Design review of a minibinder against a putative restriction endonuclease domain

The starting design is a 64-residue minibinder modelled against an exposed strand of a putative restriction endonuclease domain-containing protein from Actinomycetes.

Target sequence: MSAVSTAKSPDVLGLPRGRPLTAADLERMPDDGHRYELIDGTLIVTPAPRIRHQDVVGGVHLALRAAVPSHLKVLLAPTDVVLADDTVLQPDLLVAPRDAFTERNLPTAPLLAVEILSPSTRSIDLILKRDRLARAGCRHYWVVDPDVPEVQAWTLDGDAYRETGHATGDDTLALEEPFAVTLTPSALLDD

Starting design: MTVEELRERIIKKFKKVTPNLEVEVKDAYFDENGEPYAKVYLPDEGGVIVFSPKMLKLGLNSPI

Modelled complex:
Amino acid sequence: MSAVSTAKSPDVLGLPRGRPLTAADLERMPDDGHRYELIDGTLIVTPAPRIRHQDVVGGVHLALRAAVPSHLKVLLAPTDVVLADDTVLQPDLLVAPRDAFTERNLPTAPLLAVEILSPSTRSIDLILKRDRLARAGCRHYWVVDPDVPEVQAWTLDGDAYRETGHATGDDTLALEEPFAVTLTPSALLDD
Amino acid sequence: MTVEELRERIIKKFKKVTPNLEVEVKDAYFDENGEPYAKVYLPDEGGVIVFSPKMLKLGLNSPI
């Protein structure tokens, strides 16, 4: 037996302790303005976003809506992406085929997932979510850091993401996948 | 692997991506079956991660 801590975690959010969590556990979470996500039984709790985050969501949404082909749908959080009983994500934006959705959720990996960073959640989006989305077959993953500002884009190459785009400030990023989109990080801020 | 080693791996992984990030491992332990758990608090904007054994084995693994 591996070395074991004798201390138990307090249950600071009323969450079950000592077991991996499931989608049913998420249904019991309070409606308190936090976002609750689940990756391989790991719970991720993030606070309500800053206004700057919401500005960038709006900017990316406009760029995607202006370019999206008719067979694809662009949605905003909260939209559940249900990848497994122990994995439910809510990307800030997503793109998926129109016929992939149920009435309530997307039960498969999206074609594109987009995350808008805050300083304290950068590692979550770049470590935990990116790796899990790659394993699920999410073809394209974008991360936008409003504070730089910066856009990074990855596309699956086999079972791992390859960076296909990166821009900061006033530089223009022209992406061809999942469809032709041009982004200028500073223009996303609605300043 | 010890609790201290688990804690260090978690912190290193986060700081590799975000070197200035404050990472507080509030609790790390192995249960009676030897499965690893950890709760992480990211105080800058209040994020909380309650790691499962599956995630710790997949996302943070190294040979023991």

The binder's third strand pairs with that target strand, with backbone hydrogen bonds from V48 to target V45 and from V50 to target L43. Its first helix rests on target S123 and I127, its second strand reaches target G18 and R19, and its second helix lies over target I39, D40, T42 and L128. Nothing here is measured in a lab: the structures and the effect of each swap are computed predictions. Each variant is made from, and compared with, the best design so far, called the baseline.

1. K54→Y changes a lysine in the binder's second helix that lies against target D40 and forms a salt bridge with it. The swap is predicted to weaken binding greatly. The variant has no reliable modelled placement, so the cause is uncertain; a bulky, neutral ring may fit poorly beside the aspartate.

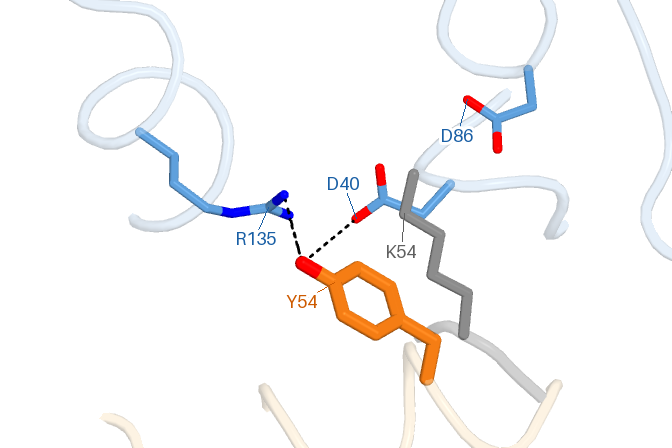
K54→Y near target D40, D86 and R135, with the old side chain in gray, the new one in orange and target residues in blue. Throughout, dashed lines are the polar contacts of just the one model drawn; the text counts only contacts that most of the models share.

2. E45→Q alters a binder loop glutamate that pairs with the charge of target R50, hydrogen-bonds to S118 and touches S120. This variant is predicted to bind worse. Glutamine still touches S120 but makes neither polar interaction, and binder S52 loses contact with target P20. Since the side chains are similar in size, the carboxylate itself probably matters.

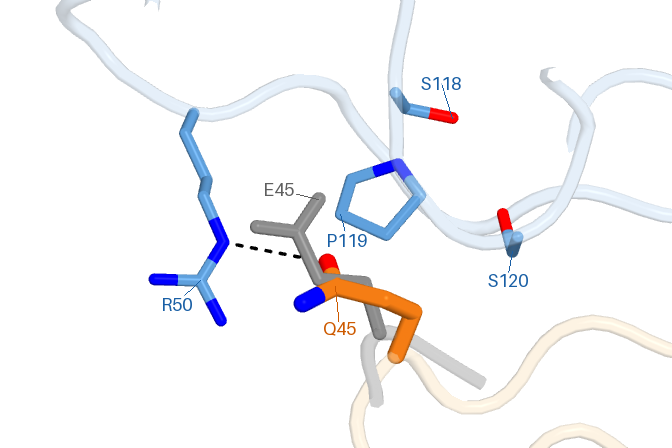
E45→Q beside target R50, S118, P119 and S120.

3. V3→R replaces a valine in the binder's first helix that has no consistent target contact. Predicted binding is about the same, and the swap is not kept. The arginine comes near the like charge of target R17, apparently at little cost, perhaps because both side chains can move.

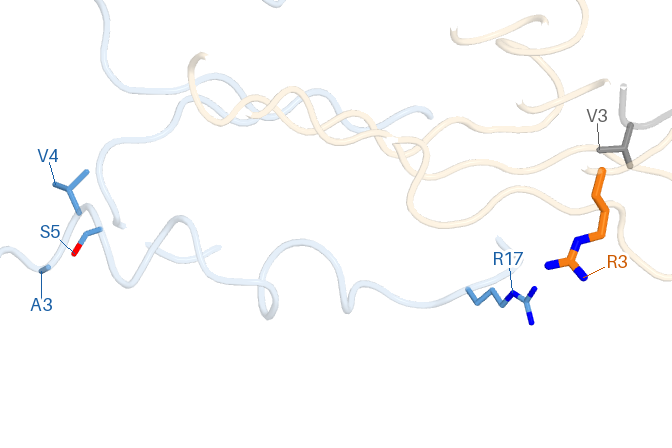
V3→R with target A3, V4, S5 and R17.

4. L58→I moves a side-chain branch in the binder's second helix, where leucine only grazes target D40. Binding is predicted to weaken. Isoleucine grazes D40 too, so the contacts offer no explanation, though branching next to the backbone generally suits helices less well.

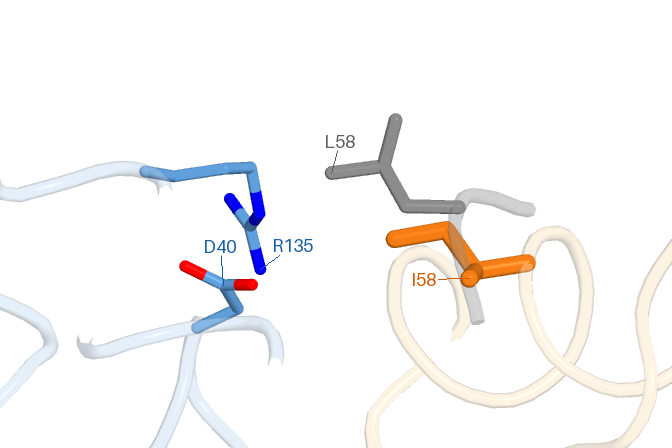
L58→I near target D40 and R135.

5. E45→I puts a hydrophobic side chain in place of the binder glutamate that engages target R50, S118 and S120. The prediction is for weaker binding. Isoleucine touches target T121 instead, and binder L42 comes away from target S120. A nonpolar contact seems a poor substitute for the glutamate's polar bonds.

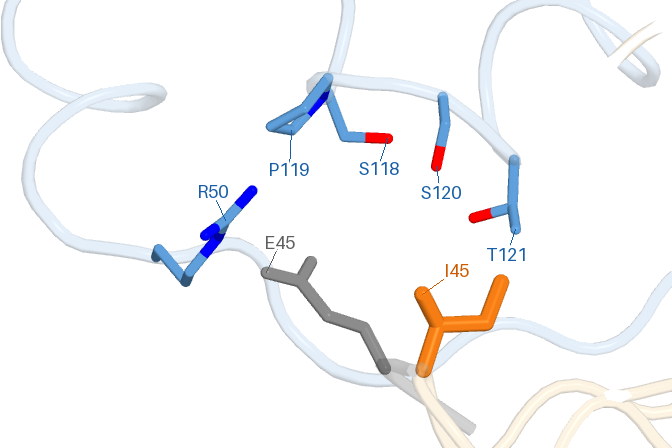
E45→I among target R50, S118, S120 and T121.

6. L21→F enlarges a binder loop residue that lightly brushes target P119 and S120. The variant is predicted to bind far worse. The ring settles against P119, while binder L42 loses its contact with target S120. Phenylalanine may be too large to fit here without displacing its neighbours.

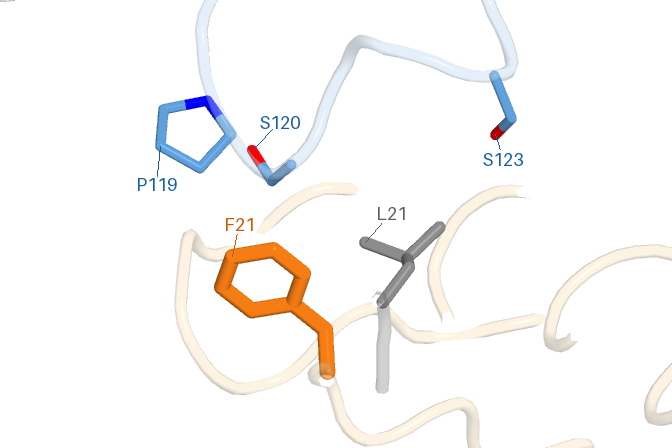
L21→F beside target P119, S120 and S123.

7. Y37→L swaps a tyrosine in the binder's second strand that rests on target G18 and R19 and hydrogen-bonds to the G18 backbone. Predicted binding falls sharply. No dependable arrangement of the complex emerges, but leucine has neither the flat ring nor the hydroxyl, and either could matter for holding this target loop.

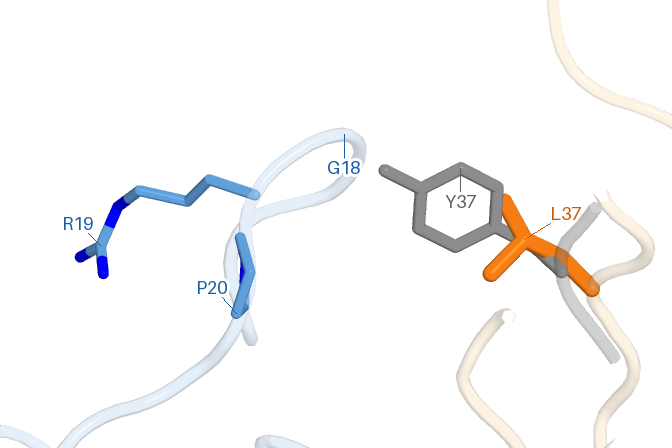
Y37→L with target G18, R19 and P20.

8. Y29→Q changes a tyrosine in the binder's first strand that just reaches target G18. This swap is predicted to weaken binding greatly, and the binder can no longer be placed with confidence. So faint a contact hardly explains the loss; the ring may also support the binder's own sheet.

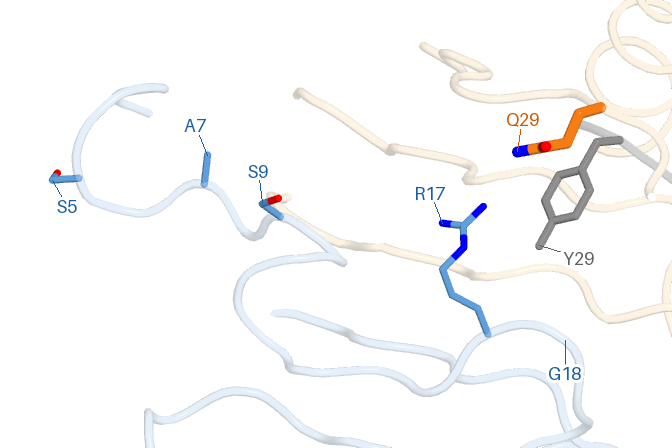
Y29→Q near target S5, A7, S9, R17 and G18.

9. V17→H replaces a valine in the binder's first helix that sits against target S123 and I127. Binding is predicted to be essentially unchanged, and the baseline stands. Histidine keeps I127 and gives up S123, while binder V50 picks up target L15. These small changes may offset one another.

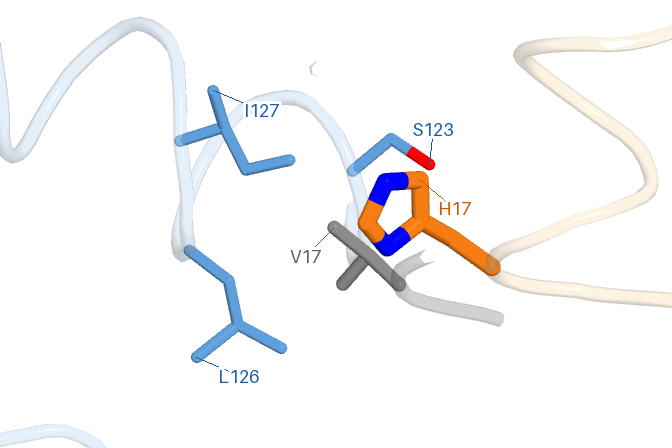
V17→H beside target S123, L126 and I127.

10. M55→A shortens a side chain in the binder's second helix that contacts target I39, T42 and L128. The variant is predicted to bind far better and becomes the baseline. Alanine retains T42 and L128, and the binder shifts on the target. Binder T18 now meets target P119, binder K39 forms a salt bridge with target D11, and binder E45 hydrogen-bonds to the backbone of target S120. The likely reason is that methionine props the binder away from a better fit. The salt bridge from binder K54 to target D40 disappears, suggesting that it is dispensable.

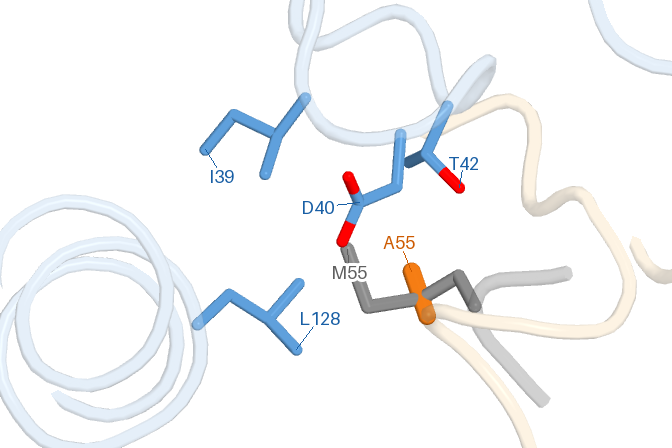
M55→A among target I39, D40, T42 and L128.

11. V50→Y, made with A55 in place, enlarges a valine in the binder's third strand that touches target L15, L21 and L43 and pairs with the L43 backbone. It is predicted to weaken binding. Tyrosine keeps both L43 interactions but trades the other two leucines for target P10. Although the binder's first helix gains contacts with target S123 and I127, the recently gained T18 and E45 contacts vanish, as does the packing of binder V48 against target V45. The ring may tilt the binder out of its new seat.

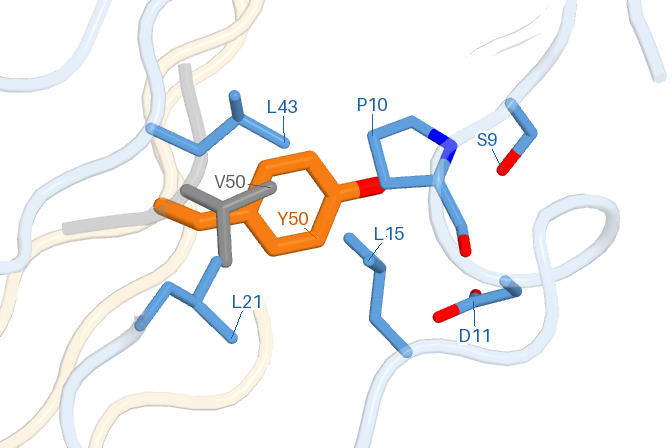
V50→Y with target P10, L15, L21 and L43.

12. E45→W replaces the binder's loop glutamate, which in this baseline hydrogen-bonds to target S118 and S120. The variant is predicted to bind worse. Tryptophan spreads across target I44 through P47, T121 and I124, but the hydrogen bonds are gone. Binder K39, L42 and A55 also lose target D11, S120 and T42, respectively. As with glutamine and isoleucine, packing apparently cannot replace the carboxylate's polar interactions.

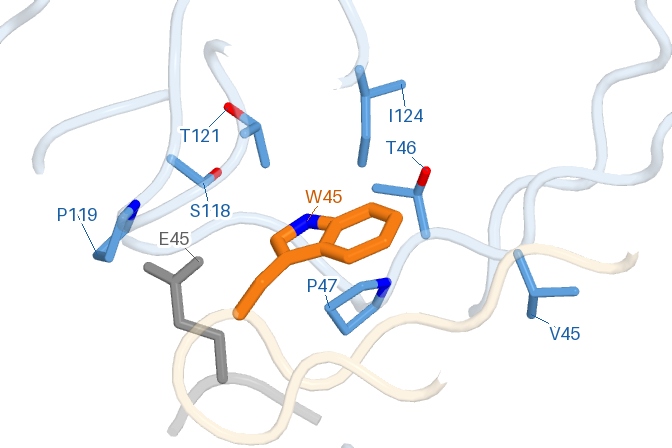
E45→W among target V45, T46, P47, S118, T121 and I124.

13. V40→Y changes a valine in the binder's second strand that makes no lasting contact with the target. Much weaker binding is predicted, with no trustworthy placement of the binder. Interface contacts do not account for this; the larger side chain may disrupt the binder's own core.

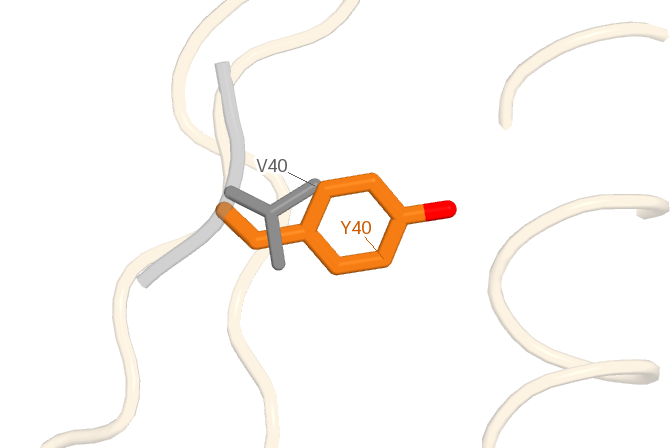
V40→Y, with no target residue close enough to be drawn.

14. Y29→R swaps the binder's first-strand tyrosine, which now lies against target R17 and hydrogen-bonds to the backbone of target G18. The result is predicted to bind far worse. Arginine only skims those residues, and the return of the salt bridge between binder K54 and target D40 does not compensate. Like glutamine, it lacks the aromatic ring and hydroxyl, which is the likely shared problem; repulsion from R17 may add to it.

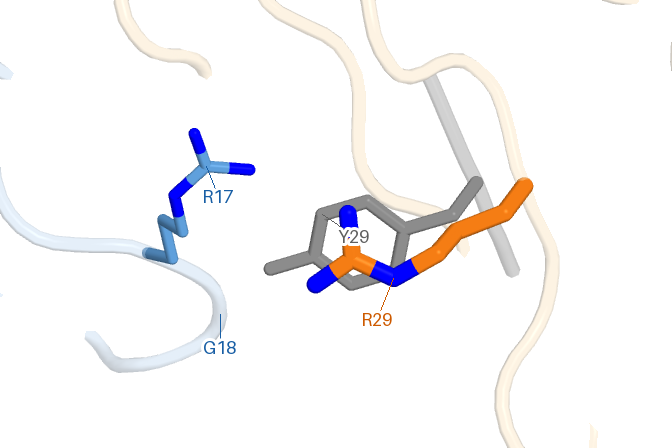
Y29→R beside target R17 and G18.

15. S52→K lengthens a binder loop residue that nestles against target P20 and G41 and hydrogen-bonds to target T42 and the D40 backbone. The swap is predicted to weaken binding severely. The modelled complex is too uncertain to read, but lysine probably cannot fit this tight turn or reproduce the short-range bonds of the serine hydroxyl.

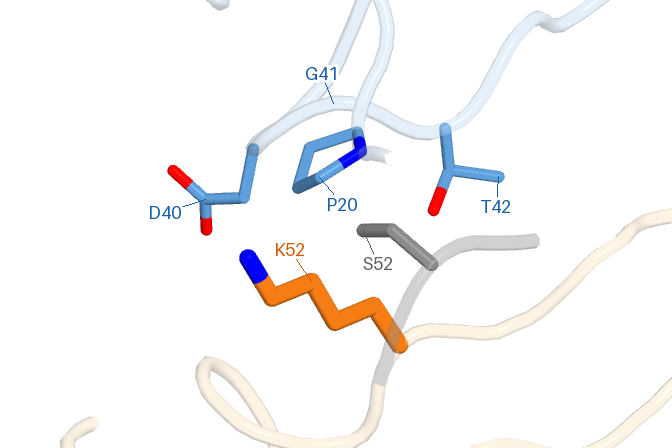
S52→K among target P20, D40, G41 and T42.

16. L21→G removes a binder loop side chain that now rests on target P119 and S120. A large drop in binding is predicted. Glycine makes no stable contact, and binder V17, T18 and E45 lose their links to target R122, P119 and S118, respectively, although binder K54 regains its salt bridge. Together with the phenylalanine variant, this suggests that leucine's size and shape help position the surrounding residues.

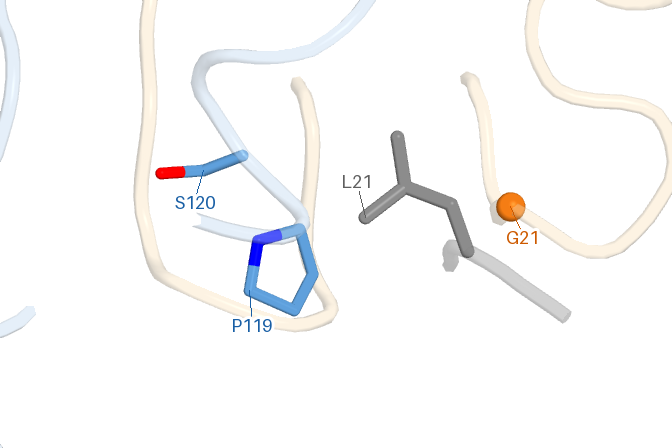
L21→G near target P119 and S120.

17. G59→F adds a side chain in the binder's second helix, where glycine scarcely reaches target I127 and L128. This is predicted to strengthen binding, and the variant becomes the baseline. The ring lies against target S123, I127 and L128, plausibly covering a hydrophobic patch that glycine leaves open. Elsewhere, binder K26 and K39 engage target L13, while binder F14, K39 and L58 give up target S123, D11 and L128, respectively. These rearrangements may also contribute.

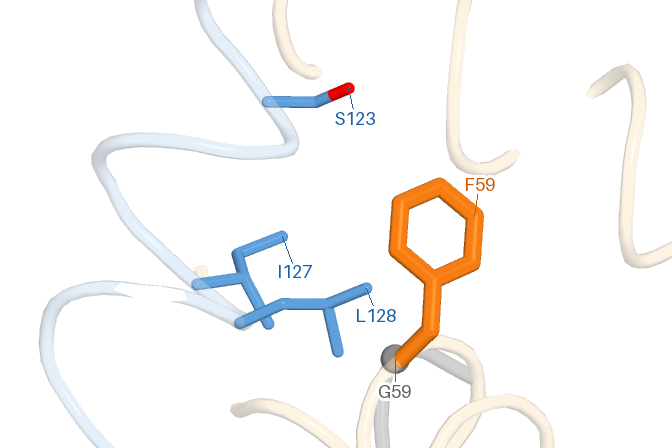
G59→F beside target S123, I127 and L128.

18. V50→Y is made again, now alongside A55 and F59, where the binder valine touches target V12 and L43 and pairs with the L43 backbone. Predicted binding stays about level, and valine is retained. Tyrosine preserves the pairing and contacts target L15, L43 and V45. Binder Y37 exchanges packing against target P20 for hydrogen bonds to the backbone of target G18 and R19, while the hold on target L13 loosens. Whether the ring carries a cost seems to depend on how the rest of the binder sits.

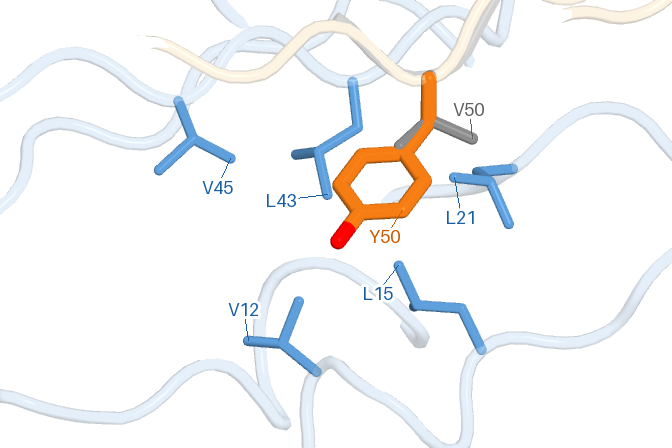
V50→Y with target V12, L15, L21, L43 and V45.

The best design overall carries M55→A and G59→F. It is predicted to bind far better than the start, and its interface is modelled with confidence.

Final design: MTVEELRERIIKKFKKVTPNLEVEVKDAYFDENGEPYAKVYLPDEGGVIVFSPKALKLFLNSPI

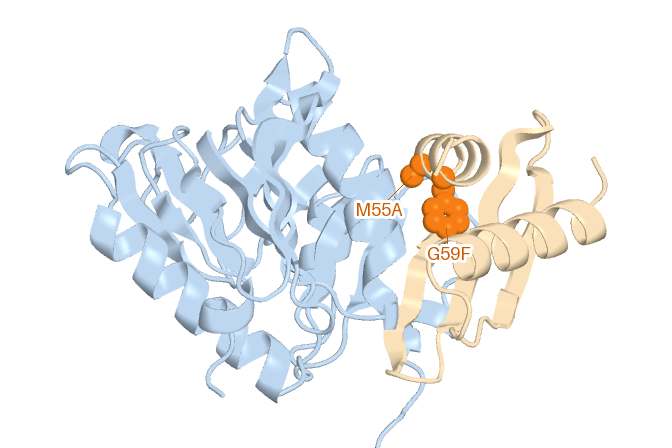
The final complex, with the target in pale blue, the binder in pale orange and the side chains that differ from the start as orange spheres.

The predictions favor a binder that pairs a strand with target L43 and V45, here through V48 and V50, and covers the surfaces on either side. Valine suffices at binder position 50, where tyrosine is at best neutral. In the binder's second helix, they favor a small side chain at 55, against target T42 and L128, and a large hydrophobic one at 59, over target I127 and L128. Leucine is preferred to isoleucine at 58, and lysine to tyrosine at 54, although the lysine's salt bridge does not track with better predicted binding.

Around this center, the predictions favor binder tyrosines at 29 and 37 against the target loop from R17 to P20, and a small serine at 52 against target G41 and T42. The target stretch from S118 to S120 is best met by a hydrogen-bonding glutamate at binder position 45 and a mid-sized leucine at 21. Binder positions 3 and 17 each tolerate the one swap tried. The changes to avoid in the binder are trading the E45 carboxylate for an amide or for hydrophobic bulk, removing either tyrosine, resizing L21, and placing large side chains at 40, 52 or 55.